The starting design is a 67-residue minibinder that rests its first and third helices against a bacterial nucleoside 2-deoxyribosyltransferase.

Target sequence: MESESNRRRLYFAAPLFCEAELDFNRRARDVLTSTFDVYLPQEEGGLLREMMRDGVPAQDAARLVFQRDLEALRTCSVLLISLDGRTIDEGAAVELGFAYALGKPCYGLQTDARRMLPIGNNPMIDCALRRVFRSLEELRSWAQSGGD

Starting binder: SNPYKSVLKRLKRKVAEKLAEGGDDGVSPEEMKARLKKFQKAMRKAEKTGSDRDAVKALEAAEEIIN

Modelled complex:
């Protein structure tokens, strides 16, 4: 069995503004860990948050968070975006744009039925995606088959 | 000037506070010495250049010591 050091790095772009989103993102990460080393932005930046509580200007900390996430995008092998919600998260959409322009394979996860329209999502998002998974079960099957 | 000056100062303080607590995790003295050397090098470069990448490297090196 190959070690965890051989797993490709996956950037998970998703909304992270409520407990339901945070919990869902962890569940999606858990589905992927057999194949991928998952970069989950919500779990990065504990030290920076502590520093902000201690008086570092939020603007200065935000600049560093942005640059750290951008470095993770530059070094990842694949991007997965969560498309769930009444609107697609604007930060996640920007991250998708960066990853696509950098030549990274990009995939979507859309479990939210509210926006499953015949025309699909905004073309700037849909056309950047190689495939959109409709459930965590589909995502798991893709990851277990090698995540290609 | 360096846009990360205030953040880098705080990083130095946080690392110093962690080291003053002593070796309370499972990290060997040799490993901690290596992490500190890496952090000091990354910090000097970030202070000199003010670049985004160097500041991220200094942050990451600090996290290896603190987390």
């Amino acid at each position: 069995m190959e070690s965890e050091s051989n797993r490709r790095r996956l950037y998970f772009a998703a909304p992270l503004f409520c407990e339901a989103e945070l919990d869902f993102n962890r569940r999606a990460r858990d589905v992927l860990t057999s194949t991928f080393d998952v970069y989950l932005p919500q779990e990065e930046g504990g030290l920076l948050r502590e520093m902000m509580r201690d008086g570092v200007p939020a603007q200065d900390a935000a600049r560093l968070v942005f640059q750290r996430d951008l470095e993770a995008l530059r070094t990842c092998s694949v991007l997965l975006i969560s498309l769930d919600g009444r609107t697609i998260d604007e930060g996640a959409a920007v991250e998708l744009g960066f990853a696509y322009a950098l030549g990274k394979p990009c995939y979507g996860l859309q479990t939210d039925a509210r926006r499953m329209l015949p025309i699909g999502n905004n073309p700037m998002i849909d056309c950047a995606l190689r495939r959109v998974f409709r459930s965590l079960e589909e995502l798991r099957s893709w990851a277990q088959s090698g995540g290609d | 000037s360096n846009p990360y000056k205030s953040v880098l100062k705080r990083l130095k303080r946080k690392v110093a506070e962690k080291l003053a607590e002593g070796g309370d995790d499972g990290v060997s003295p040799e490993e901690m010495k290596a992490r500190l050397k890496k952090f000091q090098k990354a910090m000097r470069k970030a202070e000199k250049t003010g670049s985004d990448r160097d500041a991220v490297k200094a942050l990451e090196a600090a996290e290896e010591i603190i987390n």

The binder's first helix lies along the target's Leu47, Glu50, Met51 and Asp54, while its opening loop reaches the target's Arg63. Its third helix crosses the target's Leu64, Gln67 and Arg68. Nothing here was measured: every structure and every effect on binding is computed. Substitutions are always in the binder, and each variant is compared with the working design, the best so far.

Binder Val7 touches target Asp60, and binder Leu59 sits against target Leu48, Leu64 and Arg68. Do Val7Leu and Leu59Met reduce predicted affinity?

Prediction: Yes, they reduce it, and no reliable pose emerges. Both side chains stay hydrophobic but grow longer, so shape may be the problem.

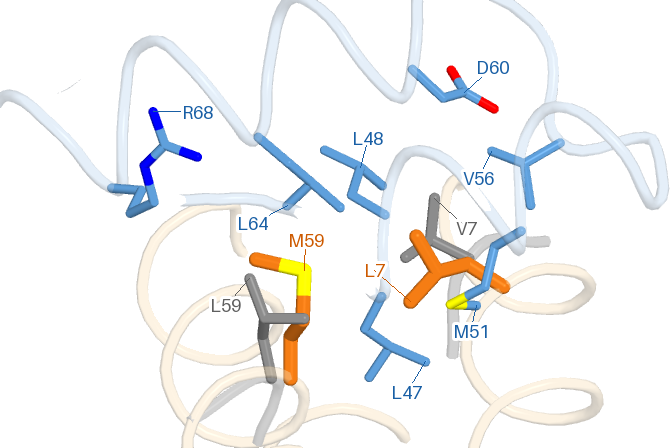
Val7Leu and Leu59Met near target Asp60, Leu64 and Arg68, with old side chains gray, new ones orange and target residues blue. Only one of the repeated predictions is pictured each time, with dashes for its possible hydrogen bonds; some don't hold up in repeat predictions, and the text doesn't count them.

Binder Tyr4 hydrogen-bonds to target Arg63 and touches Leu64. Binder Asp52 forms a salt bridge with that arginine and a hydrogen bond with target Gln67. Would Tyr4Phe and Asp52Phe likely compromise the hold?

Prediction: Yes, severely, leaving the binder's placement uncertain. Phenylalanine can make neither polar side-chain interaction, which may contribute.

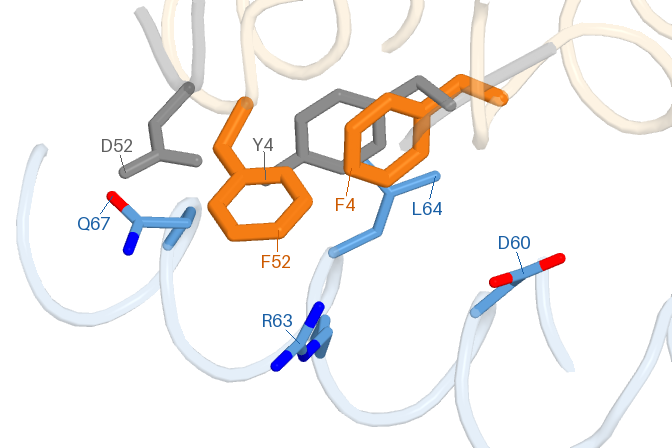
Tyr4Phe and Asp52Phe beside target Arg63, Leu64 and Gln67.

Binder Pro3 rests on target Arg63, and binder Leu11 on target Leu47 and Met51. Binder Glu63 touches Leu47 and pairs with target Arg68. Is the Pro3Tyr, Leu11Phe, Glu63Leu variant expected to bind less well?

Prediction: Yes, much less well. Without a trustworthy pose, crowding by the new rings is only a guess.

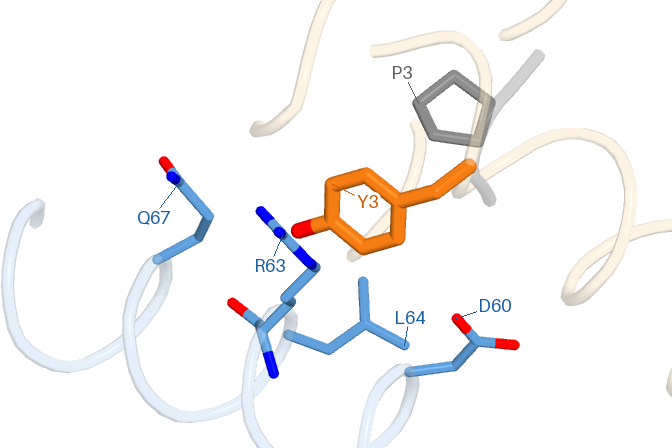
Pro3Tyr with target Asp60, Arg63, Leu64 and Gln67.

Would ordering Leu11Lys with Glu63Pro, changing those same contacts with target Leu47, Met51 and Arg68, give me a better binder?

Prediction: No, a far worse one, with no settled placement. Lysine brings charge to a hydrophobic patch, and proline may disrupt the third helix.

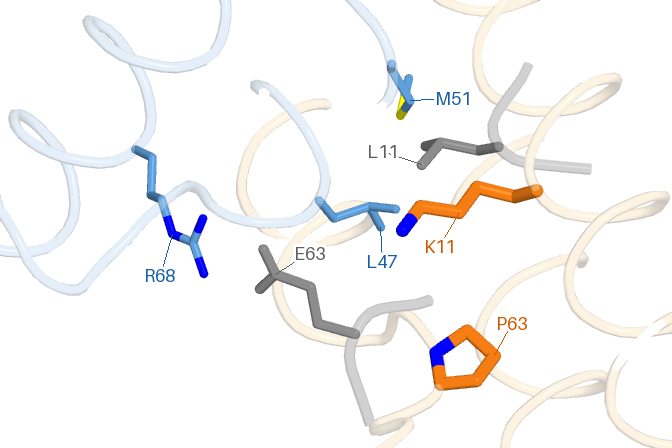
Leu11Lys and Glu63Pro laid onto the earlier pose, near target Leu47, Met51 and Arg68.

Binder Ala55 grazes target Leu64, binder Val56 meets target Gln67 and Arg68, and binder Ile66 touches target Leu47. What happens to modelled affinity with Ala55Lys, Val56Ile and Ile66Phe?

Prediction: Affinity falls. Lys55 and Ile56 both reach target Leu64, and Phe66 keeps the Leu47 contact. However, the lysine lands near target Arg63, and repulsion may outweigh the added packing.

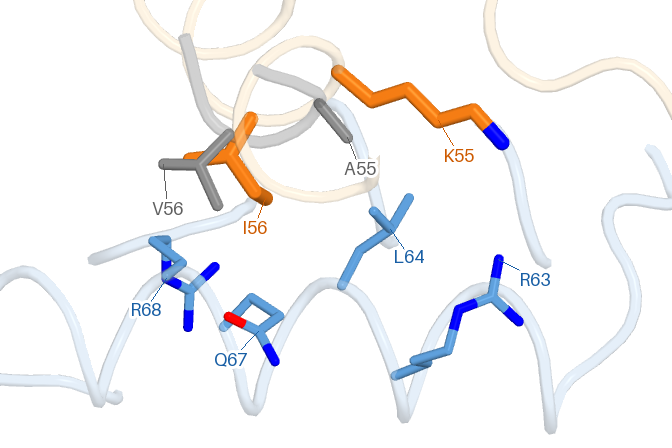
Ala55Lys and Val56Ile among target Arg63, Leu64, Gln67 and Arg68.

Binder Lys14 lies across target Leu47 and Met51 and forms salt bridges with Glu50 and Asp54. Does Lys14Ile, joined by Ala55Leu and Val56His near target Leu64 and Gln67, lose predicted affinity?

Prediction: Yes, a great deal, and the model cannot place the binder reliably. Removing the charge that complements the target's acids is one plausible cause.

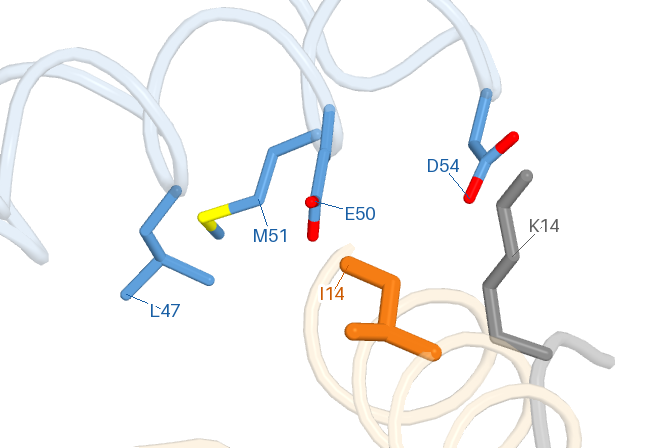
Lys14Ile facing target Leu47, Glu50, Met51 and Asp54.

Binder Pro3 and Tyr4 both contact target Arg63, while binder Ala62 only brushes target Leu47. Do Pro3Glu, Tyr4Leu and Ala62Leu reduce predicted affinity?

Prediction: Yes, sharply. An acid near arginine might seem helpful, but no dependable pose supports that pairing or explains the decline.

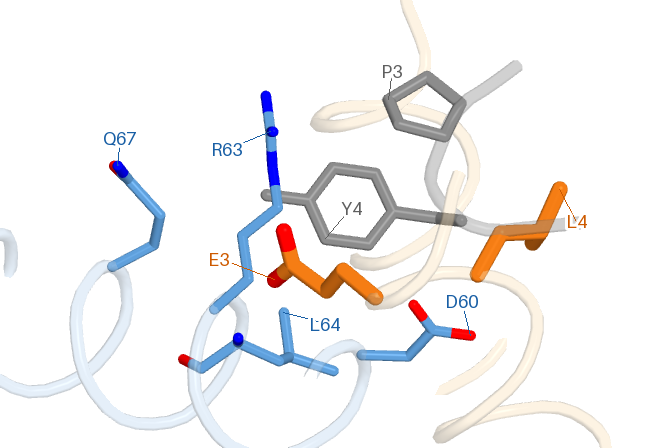
Pro3Glu and Tyr4Leu laid onto the earlier pose, near target Asp60, Arg63 and Gln67.

Would Lys14Arg, at the salt bridges to target Glu50 and Asp54, and Leu59Ile, against target Leu48, Leu64 and Arg68, likely compromise the hold?

Prediction: Yes, probably. Binder Arg14 keeps only its Glu50 bridge, and Ile59 touches only Leu64. Leu59Ile also appears in a variant that holds level, so suspicion leans toward the arginine: matching charge may not be enough.

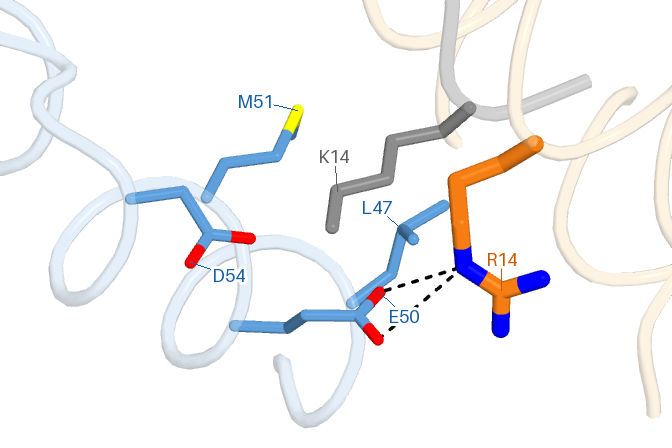
Lys14Arg with target Leu47, Glu50, Met51 and Asp54.

Binder Asp52 bonds to target Arg63 and Gln67, and binder Val56 sits against Gln67 and Arg68. Is the Asp52Ile, Val56His variant expected to bind less well?

Prediction: Yes, less well. His56 keeps valine's partners, and Ile52 nestles against target Arg63, Leu64 and Gln67 without polar bonds. Binder Pro3 and Tyr4 also release Arg63, so the loop may be less well anchored.

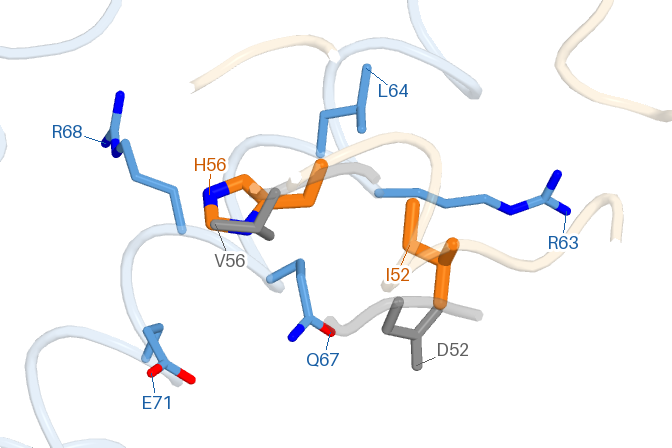
Asp52Ile and Val56His near target Arg63, Leu64, Gln67 and Arg68.

Binder Tyr4 and Asp52 share target Arg63, and binder Leu11 covers target Leu47 and Met51. Would ordering Tyr4His, Leu11Asp and Asp52Asn give me a better binder?

Prediction: No, a worse one, in a different pose. His4 moves to target Leu47, Asn52 meets target Met51 and Asp54, and Asp11 finds no lasting partner. An acid probably suits that hydrophobic patch poorly.

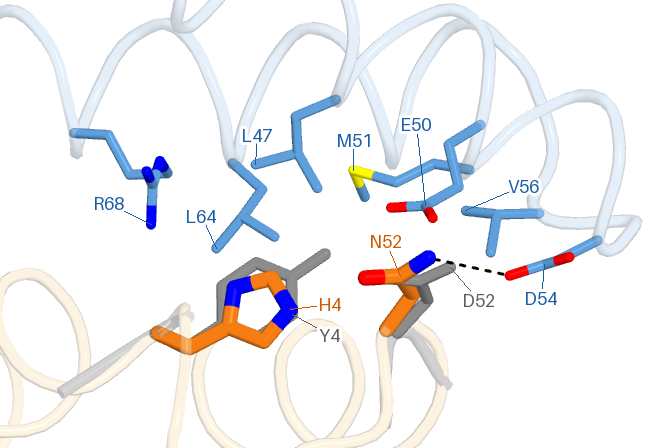
Tyr4His and Asp52Asn near target Leu47, Met51 and Asp54, with the old binder laid onto the new pose.

What happens to modelled affinity when Val7Arg, Leu11Ile and Asp52Leu replace the residues touching target Asp60, Leu47 and Met51, and Arg63 and Gln67, respectively?

Prediction: Affinity falls steeply, and no convincing pose remains. Arginine may be too bulky at position 7, though its effect cannot be separated from the others.

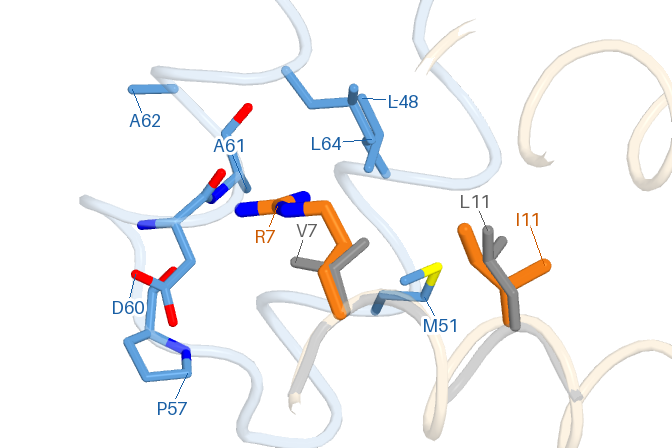
Val7Arg and Leu11Ile laid onto the earlier pose, near target Met51, Asp60 and Leu64.

Binder Arg10 lies over target Met51, Asp54 and Val56, hydrogen-bonding to the Asp54 backbone. Binder Glu63 pairs with target Arg68. Does the Arg10Asn, Glu63Tyr variant lose predicted affinity?

Prediction: No, affinity is roughly preserved, and the working design stays. Asn10 still bonds to target Asp54 and touches Val56, while Tyr63 only skims Arg68. The lost salt bridge appears dispensable here, perhaps offset by new packing from binder Val7 and Leu59.

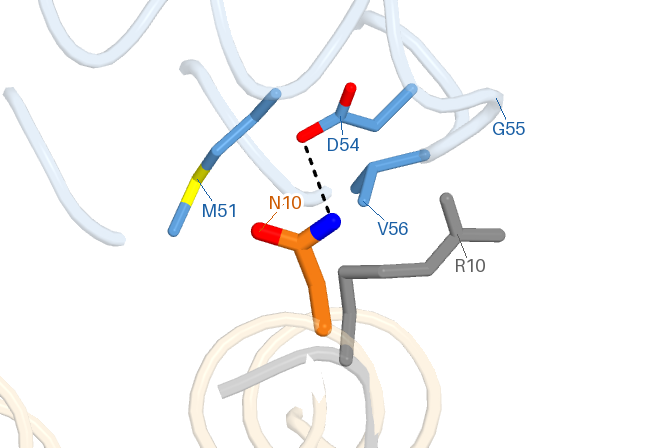
Arg10Asn beside target Met51, Asp54, Gly55 and Val56.

Binder Leu11 and Leu59 cover the target's leucines and Met51, and binder Arg53 scarcely reaches target Glu71. Do Leu11Gln, Arg53Lys and Leu59Ile reduce predicted affinity?

Prediction: No, they leave it about as is, and none is kept. Gln11 retains target Met51, Ile59 retains Leu64, and Lys53 stays peripheral. A new salt bridge from binder Arg10 to target Glu50 may compensate for thinner packing.

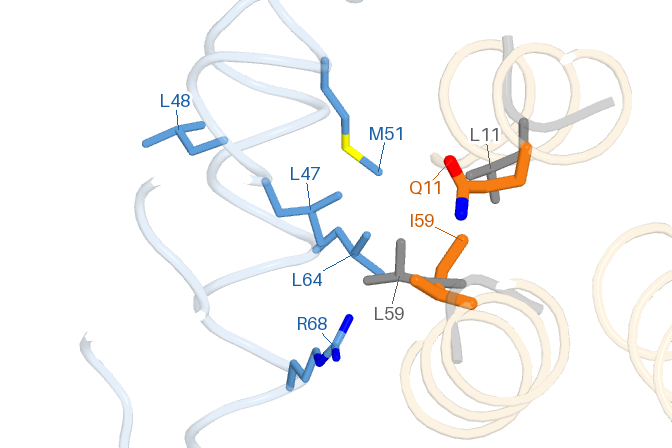
Leu11Gln and Leu59Ile with target Leu47, Leu48, Met51, Leu64 and Arg68.

Binder Tyr4 and Asp52 bond to target Arg63, and binder Lys14 to target Glu50 and Asp54. Would Tyr4Gly, Lys14Ile and Asp52Ser likely compromise the hold?

Prediction: Yes, it would probably loosen. Gly4 hardly meets target Leu64, Ile14 touches only Met51, and Ser52 simply leans on Arg63. Losing polar links on both sides of the site is a likely reason.

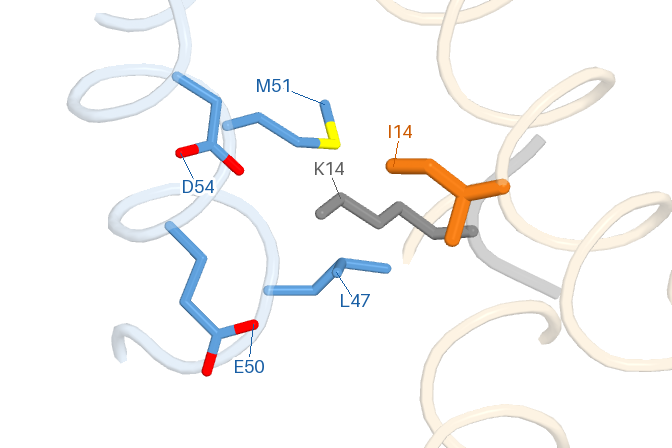
Lys14Ile near target Leu47, Glu50, Met51 and Asp54.

Binder Arg10 spans target Met51, Asp54 and Val56, while binder Leu11 and Ile66 both touch target Leu47. Is the Arg10Ser, Leu11Met, Ile66Arg variant expected to bind less well?

Prediction: No, it binds better, and all three substitutions enter the working design. Ser10 and Met11 touch only target Met51. Arg66 keeps the Leu47 contact and adds a salt bridge to target Glu50. Its hydrocarbon stem and charged tip plausibly suit these neighbors, though no variant tests it alone.

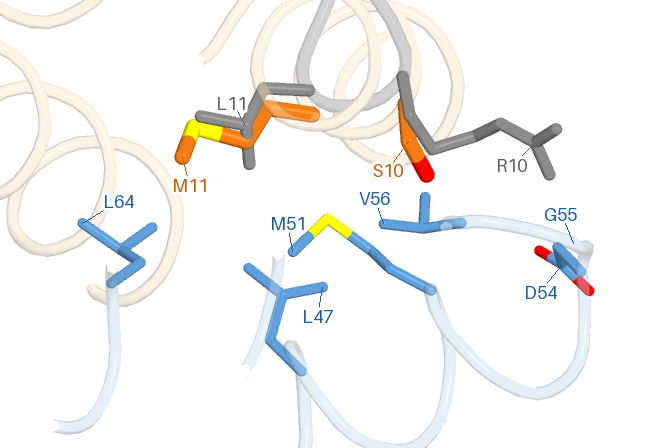
Arg10Ser and Leu11Met near target Leu47, Met51, Asp54 and Val56.

Binder Ser10 now touches just target Met51, and binder Asp52 hydrogen-bonds to target Gln67. Would ordering Ser10Trp with Asp52Pro give me a better binder?

Prediction: Yes, a better binder, and both are kept. Trp10 spreads across target Leu47, Glu50, Met51, Asp54 and Val56 and hydrogen-bonds to Asp54. Pro52 rests on Gln67 without the hydrogen bond, and binder Met11 shifts to target Leu64. The broad indole ring may explain the gain, but proline's share is unknown.

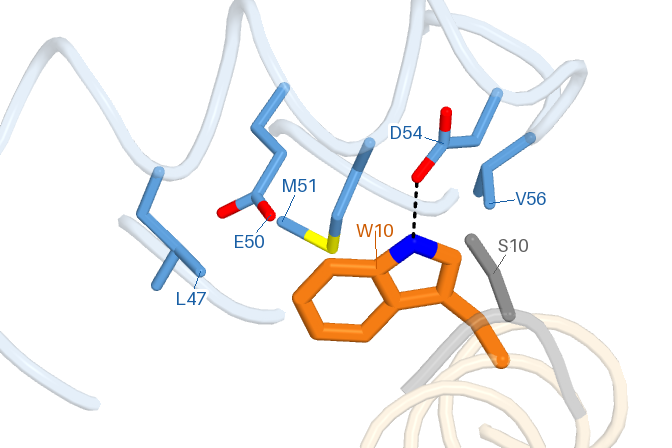
Ser10Trp with target Leu47, Glu50, Met51, Asp54 and Val56.

This variant is the best overall. It carries Arg10Trp, Leu11Met, Asp52Pro and Ile66Arg, has a confidently modelled interface, and is predicted to bind far better than the start.

Final binder: SNPYKSVLKWMKRKVAEKLAEGGDDGVSPEEMKARLKKFQKAMRKAEKTGSPRDAVKALEAAEEIRN

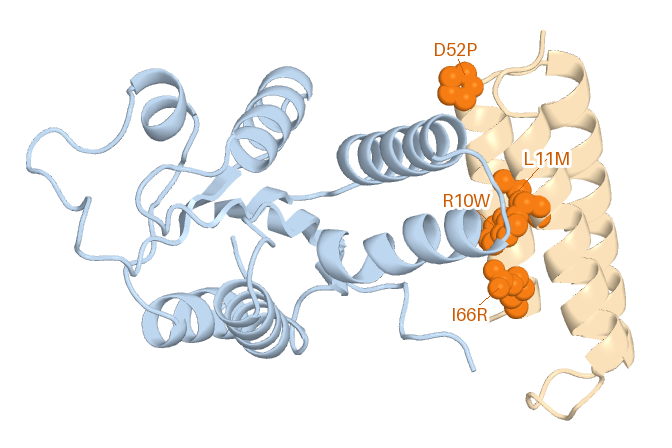
The final complex, with the target pale blue, the binder pale orange and side chains that differ from the start as orange spheres.

For this target, the predictions favor a hydrophobic center edged with matching charges. Binder Trp10 covers the patch around target Met51, while binder Val7, Met11 and Leu59 gather around target Leu64. Binder Lys14 and Arg66 supply positive charge to target Glu50, with Lys14 also reaching Asp54. Along the other edge, binder Pro3 and Tyr4 meet target Arg63, binder Ser6 bonds to target Asp60, and the compact binder Pro52 and Val56 sit against target Gln67.

The predictions discourage charge at binder position 11, lysine at 55 beside target Arg63, and proline at 63 within the helix. Every variant replacing binder Pro3, Tyr4, Val7, Lys14 or Val56 also fares worse. Because the substitutions all come in groups, these preferences are inferences about combinations, and no single residue is proven responsible.